# A helical minibinder against a Synechococcales hydrogenase maturation protease

The starting design was a 63-residue minibinder that laid two helices against a hydrogenase maturation protease from Synechococcales. All structures and outcomes described here were computed, and none was measured in an experiment.

Target sequence: MQYGLPLLIGLGNRLRSDDGAGVRLAEAIEAQGSGLEVLICHQLTPDLAEPISRASAVLFMDAWFAASGKSEDQASSPALLPPQLHPLEASASGDPSGHALTPAQLLALSRALYGSCPPAWQLLIPGEQWKVGEQLSAQTTAACREALPLVLAWGARHA

Starting design: MTRRERLEDAQRRIVAVAAILRIIKDFMRLGPSEGSARIGERTLAALREVMRPLLEEEARLGG

Folding the sequences together gives this model.
């Protein structure tokens, strides 16, 4: 049985345009005083396993490249995919992107160290600009606005 | 649980903890910051303390 608050973890680099989307959304939710615990980080580290183990549920919020996946000659006017909220399972599988812990690996660590791994989700916020800069693109800003009620509903469901 | 179920549970947990130890060793070696090694060392120590009783239990149960 979990007794903690739902935990939001905003991931990303606020100095890399849309890569800051998860961080910006986490900050907006924190400012609303919604009864959610909020952590903001550039990268996941093993010490996050402890607060995760105490949470009633955890939601990782991160930007992702959401282009169509077609060749460049297909689309020059890319509509971003909507924000996506998916359940996430613990897994000790290898790192798909290189050197950082993945959310699934961190959940597996939490289970190993503290005996529990809360239910978990990942929110993927579509990004299109990754250059140095602190501003989100217009489409990613709209995606964050679209995601906000999804996150608040998620939080209410797990409070 | 039966004796056999306890043994199988211990073995599954040993495999899982071993995989996580590998992940943490990789994090310590490949992590992006100077703090990666310190955080990793503490995490490895904690994982070894989880592993030790599992190995002892496996041995007692006939594994």
């Amino acid at each position: 049985m979990q007794y903690g608050l739902p935990l939001l973890i905003g991931l990303g680099n606020r100095l890399r345009s849309d890569d800051g989307a998860g961080v910006r959304l986490a900050e907006a939710i924190e400012a609303q005083g919604s009864g959610l615990e909020v952590l903001i980080c550039h990268q996941l580290t093993p010490d996050l396993a402890e607060p995760i183990s105490r949470a009633s549920a955890v939601l990782f919020m991160d930007a992702w490249f959401a282009a169509s996946g077609k060749s460049e000659d297909q689309a020059s006017s890319p509509a971003l995919l909507p924000p996506q909220l998916h359940p996430l399972e613990a897994s000790a599988s290898g790192d798909p992107s290189g050197h950082a812990l993945t959310p699934a690996q961190l959940l597996a660590l939490s289970r190993a160290l503290y005996g529990s791994c809360p239910p978990a989700w990942q929110l993927l916020i579509p990004g299109e600009q990754w250059k140095v800069g602190e501003q989100l693109s217009a489409q990613t800003t709209a995606a964050c606005r679209e995601a906000l009620p999804l996150v608040l509903a998620w939080g209410a469901r797990h409070a | 649980m039966t004796r056999r179920e306890r043994l199988e549970d211990a073995q599954r947990r040993i495999v899982a903890v071993a995989a996580i130890l590998r992940i943490i060793k990789d994090f310590m070696r490949l992590g992006p910051s100077e703090g990666s090694a310190r955080i990793g060392e503490r995490t490895l120590a904690a994982l070894r303390e989880v592993m030790r009783p599992l190995l002892e239990e496996e041995a007692r149960l006939g594994g």

On helix 1 of the binder, I20 rested against target A108 and L109, I23 against target A92 and Q105, and I24 against target P46 and L109. Further along, F27 met target P46, L30 met target H99, and P32, in the connecting loop, met target Q43. Helix 2 ran back across the site, with I39 on target P46, T43 on target P46 and L109, and L47 on target L109 and L113.

Each variant was compared with the reference, meaning the best design up to that point, initially the starting design. Residues belong to the binder unless marked as the target's.

## The rim and the helical face

Carrying A19->F, the binder was predicted to attach to the target less firmly. A19, on helix 1, had only grazed target A92, and the variant could not be placed reliably. A phenyl ring may have been too bulky so close to that target loop.

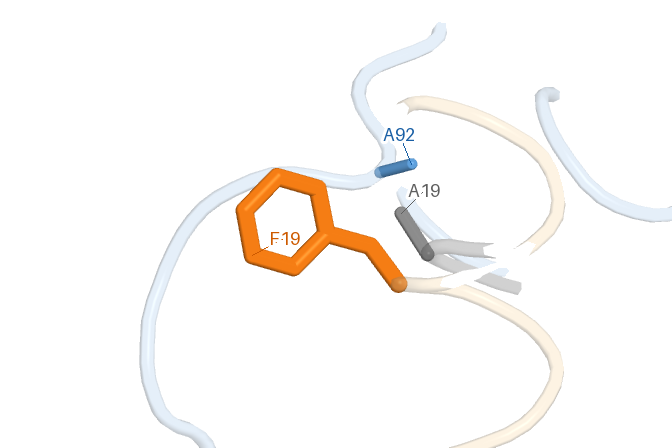
The A19->F substitution beside target A92, with the old side chain in gray, the new one in orange and the target in blue. The close-ups each come from a single predicted structure, whose polar contacts are dashed; the text counts only contacts that most of the models share.

Predicted affinity after L30->F and A46->T stood far below that of the reference. L30 had leaned on target H99, while A46, on helix 2, had just reached target L113. Both substitutions added bulk, and threonine suits a helix less well than alanine, but without a dependable model of the complex neither could be singled out.

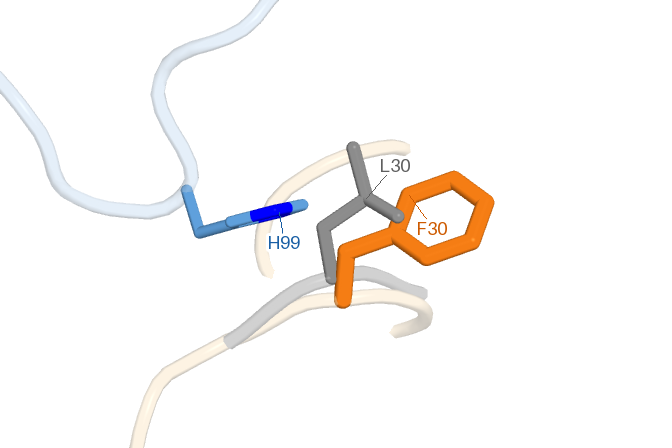
The L30->F substitution beside target H99.

The entry for I23->V with L47->N was computed to be strongly unfavorable for binding. No trustworthy bound arrangement emerged. Valine offered one carbon less to target A92 and Q105, and asparagine put a polar amide where leucine had met target L109 and L113. Either could have weakened the nonpolar packing.

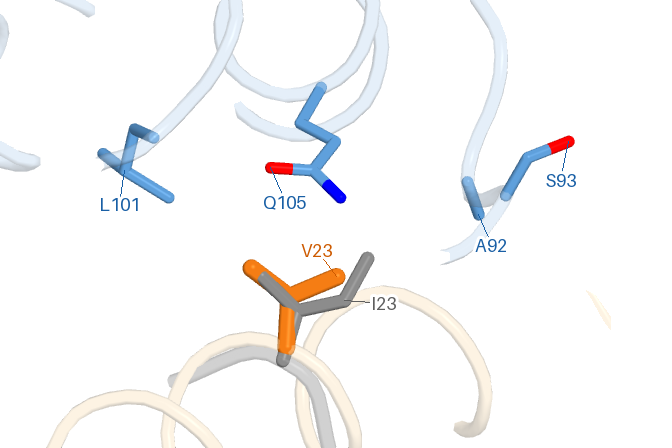
The I23->V substitution among target A92, S93, L101 and Q105, with the variant laid onto the earlier design's pose.

With L30->S and V50->Y, the modelled binder appeared to bind much less tightly. Its position on the target was uncertain. Serine would cover less of target H99 than leucine had, and tyrosine might crowd target A112 and L113, which V50 on helix 2 had only brushed.

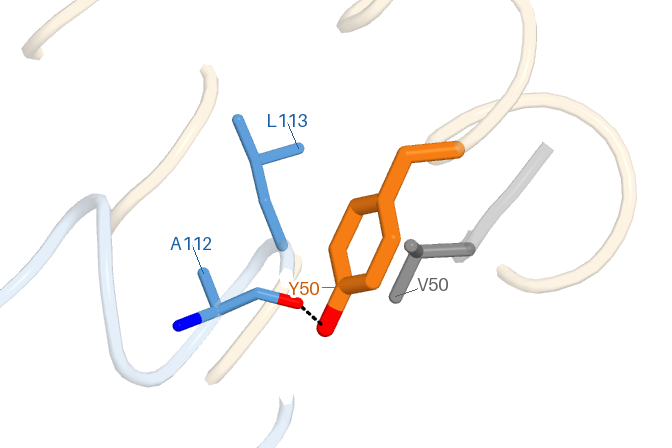
The V50->Y substitution beside target A112 and L113.

## Around target P46 and the H99 loop

The variant with L30->K and I39->M was predicted to be a far worse binder than the reference, still the starting design. L30 had lain against target H99 and I39 against target P46, but the new side chains could not be located with confidence. Trading a compact, branched isoleucine for flexible methionine may have loosened the fit on the proline, though this pair did not separate the two effects.

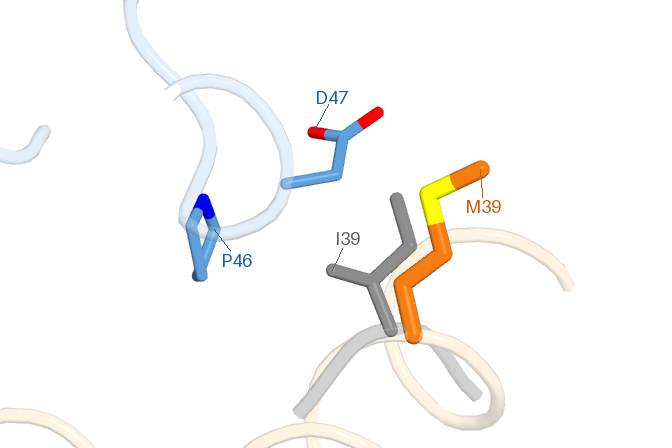
The I39->M substitution near target P46 and D47, with the variant superimposed on the earlier design's pose.

Our model estimated that F27->W with L30->K greatly boosted binding, and this variant became the reference. Where F27 had met only target P46, W27 spread across target T45, P46, A100 and L101. K30 stayed against target H99 and added a hydrogen bond to the backbone of target P96, while I24 lost its contact with target L109.

The larger indole plausibly helped by bridging two stretches of the target, although the gain belonged to the pair. L30->K had now appeared in both a large loss and a large gain, so lysine alone did not decide the outcome.

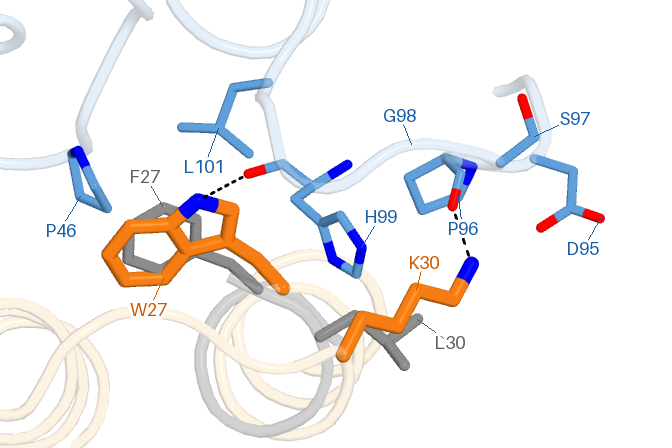
The F27->W and L30->K substitutions with target P46, D95 through H99, and L101.

Carrying G31->N, the binder was expected to attach more firmly, and the substitution was kept. G31, in the loop between the helices, had made only glancing contact with target H99, whereas N31 formed a hydrogen bond to its backbone. Loops often leave backbone groups free for a polar partner, and the new bond was the likely source of the gain from this single substitution.

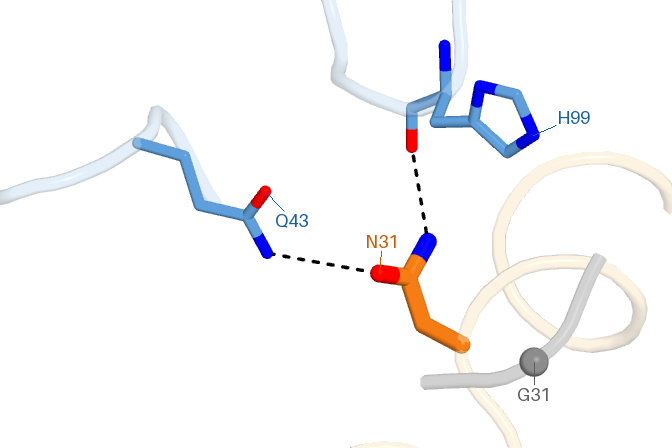
The G31->N substitution near target Q43 and H99.

Computed affinity after I39->H and V50->I stood far below that of the reference. I39 had covered target P46 and D47, but H39 kept only the aspartate. I50 settled against target L113, where valine had merely skimmed target A112. Both variants that replaced I39 fared badly, which suggested that its nonpolar contact with the proline mattered, although each carried a second substitution.

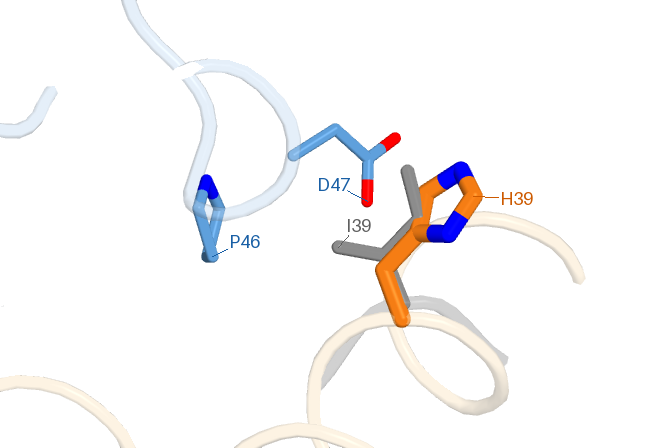
The I39->H substitution beside target P46 and D47.

## From target A92 to the L109 helix

The entry for I20->L with D26->A was favorable for predicted binding, and both substitutions passed into the reference. L20 retained target A108 and L109 and also reached target A92. D26 had lacked a stable partner, whereas A26 sat against target P96. Elsewhere, A19 closed onto target A92 and V50 onto target L113.

Leucine's different branching may have improved the fit, and a methyl group suits a proline ring better than a carboxylate does. Both new residues also favor helices more than those they replaced. Their separate shares remained unknown.

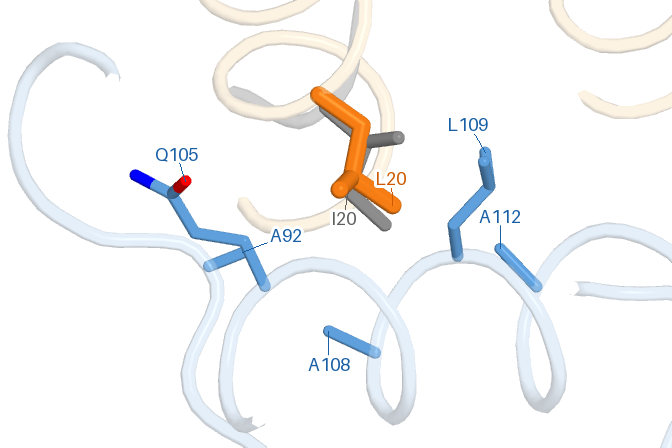
The I20->L substitution among target A92, Q105, A108, L109 and A112.

With A46->F and V50->M, the binder appeared in the prediction to bind less tightly. F46 made fuller contact with target L113 than alanine had, but M50 gave up valine's hold on that residue and only brushed it and target A112. The longer side chains seemed to have exchanged one contact for another without improving the fit.

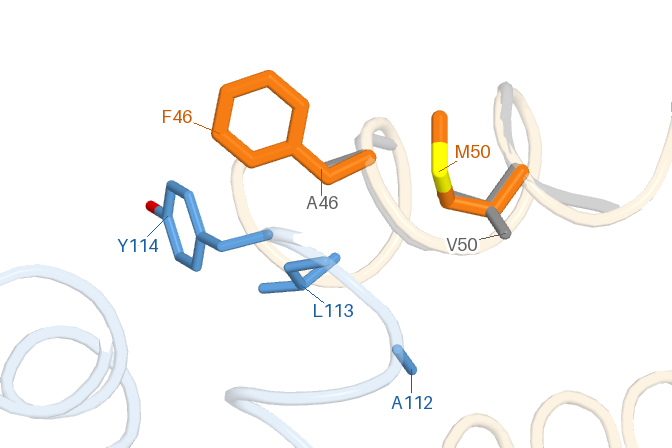
The V50->M and A46->F substitutions near target A112, L113 and Y114.

The variant with A16->T and R52->E was modelled as about as good a binder as the reference, which stayed in place. T16 grazed target A92 as alanine had, and position 52 had no lasting target contact before or after. Even a charge reversal was tolerated, probably because it lay outside the interface.

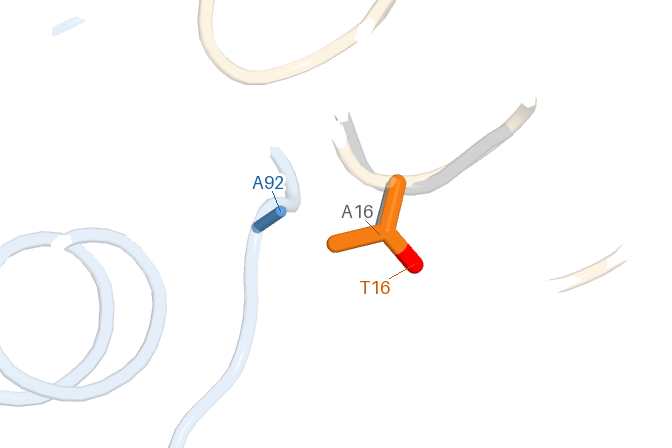
The A16->T substitution near target A92.

Our model estimated that A19->E with T43->S diminished binding. E19 still lay against target A92. T43 had met target P46 and L109, but S43 kept only a faint touch on the proline, and A26 lost target P96. Removing threonine's methyl group could explain the thinner packing, though a cost from the larger, charged E19 could not be excluded.

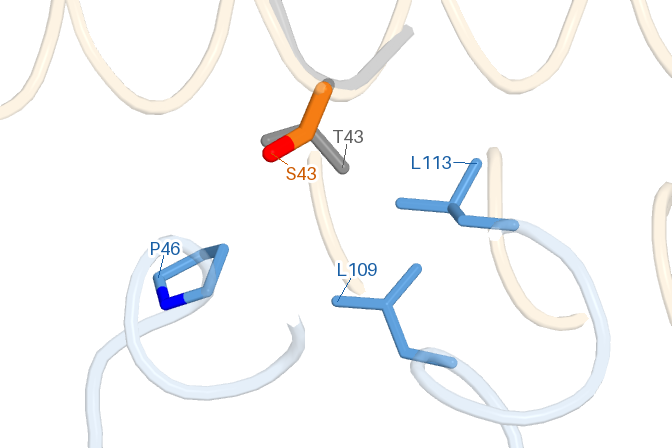
The T43->S substitution near target P46, L109 and L113.

Carrying L47->Y, the binder was predicted to attach far less firmly. Leucine had fitted against target L109 and L113, whereas tyrosine scarcely reached the latter. Helix 1 changed too: A19 and L20 lost target A92 and I23 lost target P96, although I24 regained target L109. A large ring with a polar tip apparently fitted poorly against the two leucines and altered how the whole binder sat.

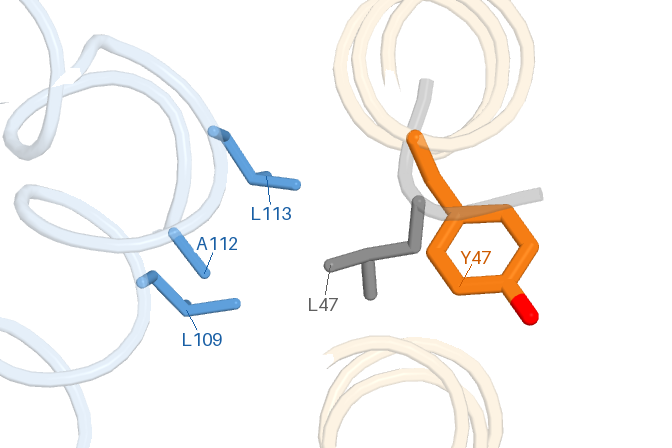
The L47->Y substitution beside target L109, A112 and L113.

## The target's P96 loop and leucine patch

Predicted affinity after A16->T and K30->L stood about level with that of the reference, and neither substitution was kept. Position 16 again only skimmed target A92. L30 lost lysine's hydrogen bond to the backbone of target P96 but kept the one from its own backbone to target H99. The lysine side chain thus seemed dispensable, which pointed indirectly to W27 as the larger part of the earlier paired gain.

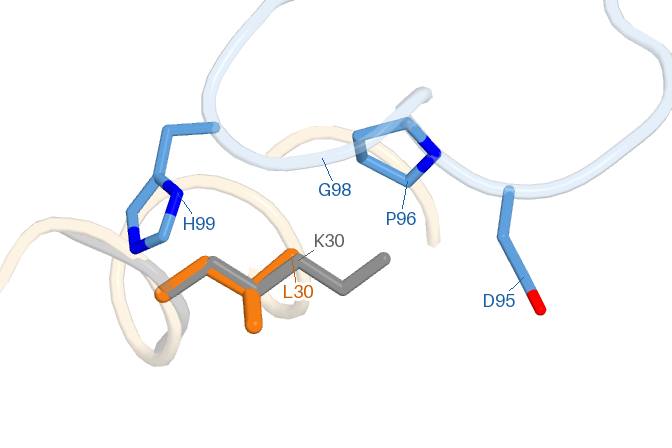
The K30->L substitution beside target D95, P96, G98 and H99.

The entry for L20->K with L47->F came out as strongly unfavorable for predicted binding. The variant found no convincing position on the target. L20 had occupied a nonpolar surface formed by target A92, A108 and L109, where burying a charge would probably be costly. F47 also changed the shape offered to target L109 and L113, so the loss could not be assigned to lysine alone.

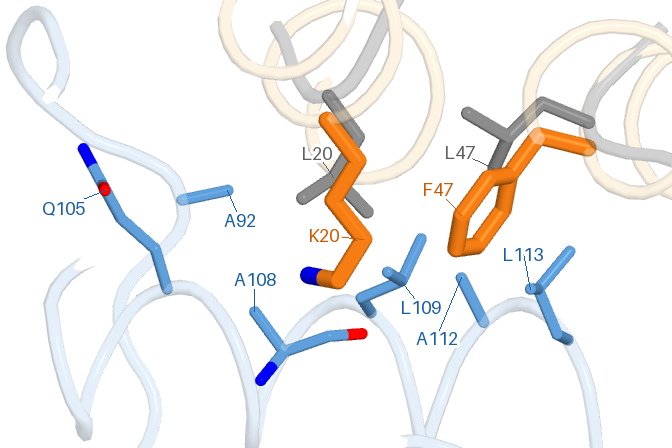
The L20->K and L47->F substitutions with target A92, Q105, A108, L109, A112 and L113, shown with the variant laid onto the earlier design's pose.

With R22->K, the modelled binder appeared to bind about as tightly, and the reference was retained. R22 had no consistent partner, and K22 only brushed target P96. I23 lost its contact with that proline, while K30's backbone hydrogen bond and N31's packing, both with target H99, also dropped out. These losses did not explain the unchanged outcome.

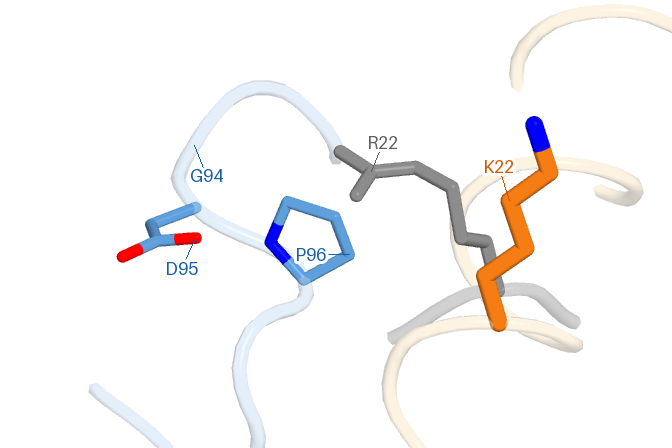
The R22->K substitution near target G94, D95 and P96.

The variant with A26->E and K30->N was computed to be roughly as good a binder as the reference and was not carried forward. E26 touched target P96 more lightly than alanine had, and I23 lost that contact. N30 rested on target H99 without either of K30's hydrogen bonds. This edge seemed forgiving, and its tolerance of glutamate argued against charge removal at position 26 as the main reason for the earlier gain.

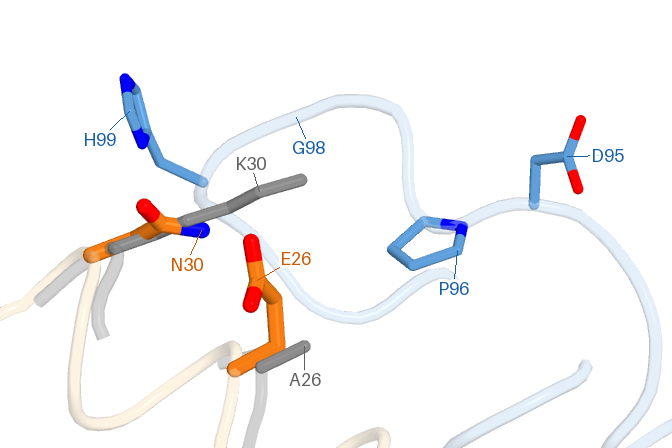
The K30->N and A26->E substitutions beside target D95, P96, G98 and H99.

Our model estimated that I24->L with L47->R sharply diminished binding. I24 had met target P46 and L47 had met target L109 and L113, but the new complex was too uncertain to read. A charged arginine facing two leucines was a plausible cause, with the effect of L24 unresolved.

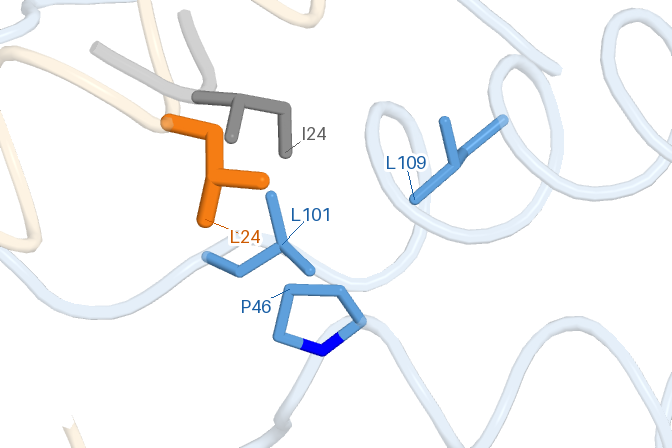
The I24->L substitution among target P46, L101 and L109.

Carrying L47->F alone, the binder was expected to attach far less firmly. F47 kept target L109 and L113 and even added target A112, while I24 gained target L109 and K30 leaned on target H99. However, A19 lost target A92, and both I23's contact and K30's hydrogen bond with target P96 disappeared.

The contacts at position 47 did not account for so large a drop. As with tyrosine, the ring may have shifted helix 1 on the target loop, which would mean that shape mattered here as well as hydrophobicity.

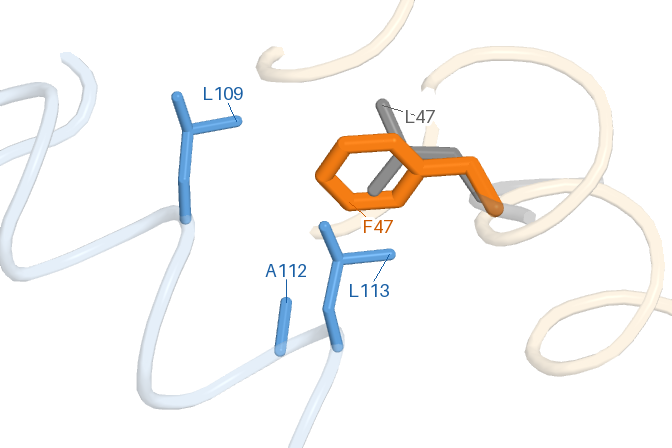
The L47->F substitution beside target L109, A112 and L113.

## The whole interface

The best design carried I20->L, D26->A, F27->W, L30->K and G31->N. It was predicted to bind far better than the starting design, and its interface was modelled with confidence.

Final design: MTRRERLEDAQRRIVAVAALLRIIKAWMRKNPSEGSARIGERTLAALREVMRPLLEEEARLGG

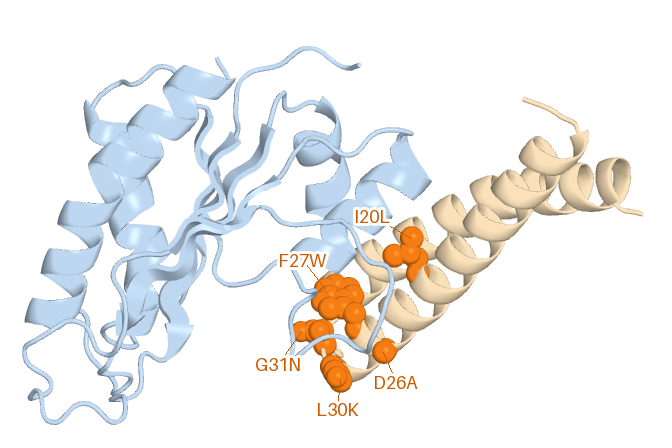
The final complex, with the target in pale blue, the binder in pale orange and the side chains that differ from the start as orange spheres.

The predictions favored a closely fitted nonpolar face with hydrogen bonds to the target loop at its edge. Tryptophan at position 27 spanned target T45, P46, A100 and L101 and bonded to the backbone of target H99, as did asparagine at position 31. Leucine at position 47, on target L109 and L113, was the clearest requirement. Aliphatic side chains completed the face: L20 on target A92, A108 and L109, I23 on target A92, P96 and Q105, I24 and I39 on target P46, and V50 on target L113. T43 linked target P46 and L109. Support for these latter positions came only from contacts and paired substitutions.

Positions 16, 22, 26, 30 and 52 tolerated the alternatives tried on the final design. The predictions disfavored aromatic rings at position 47 and phenylalanine at position 19. Less directly, they argued against polar or charged residues at positions 20 and 47, replacing I39, shortening T43, and adding bulk at positions 46 and 50.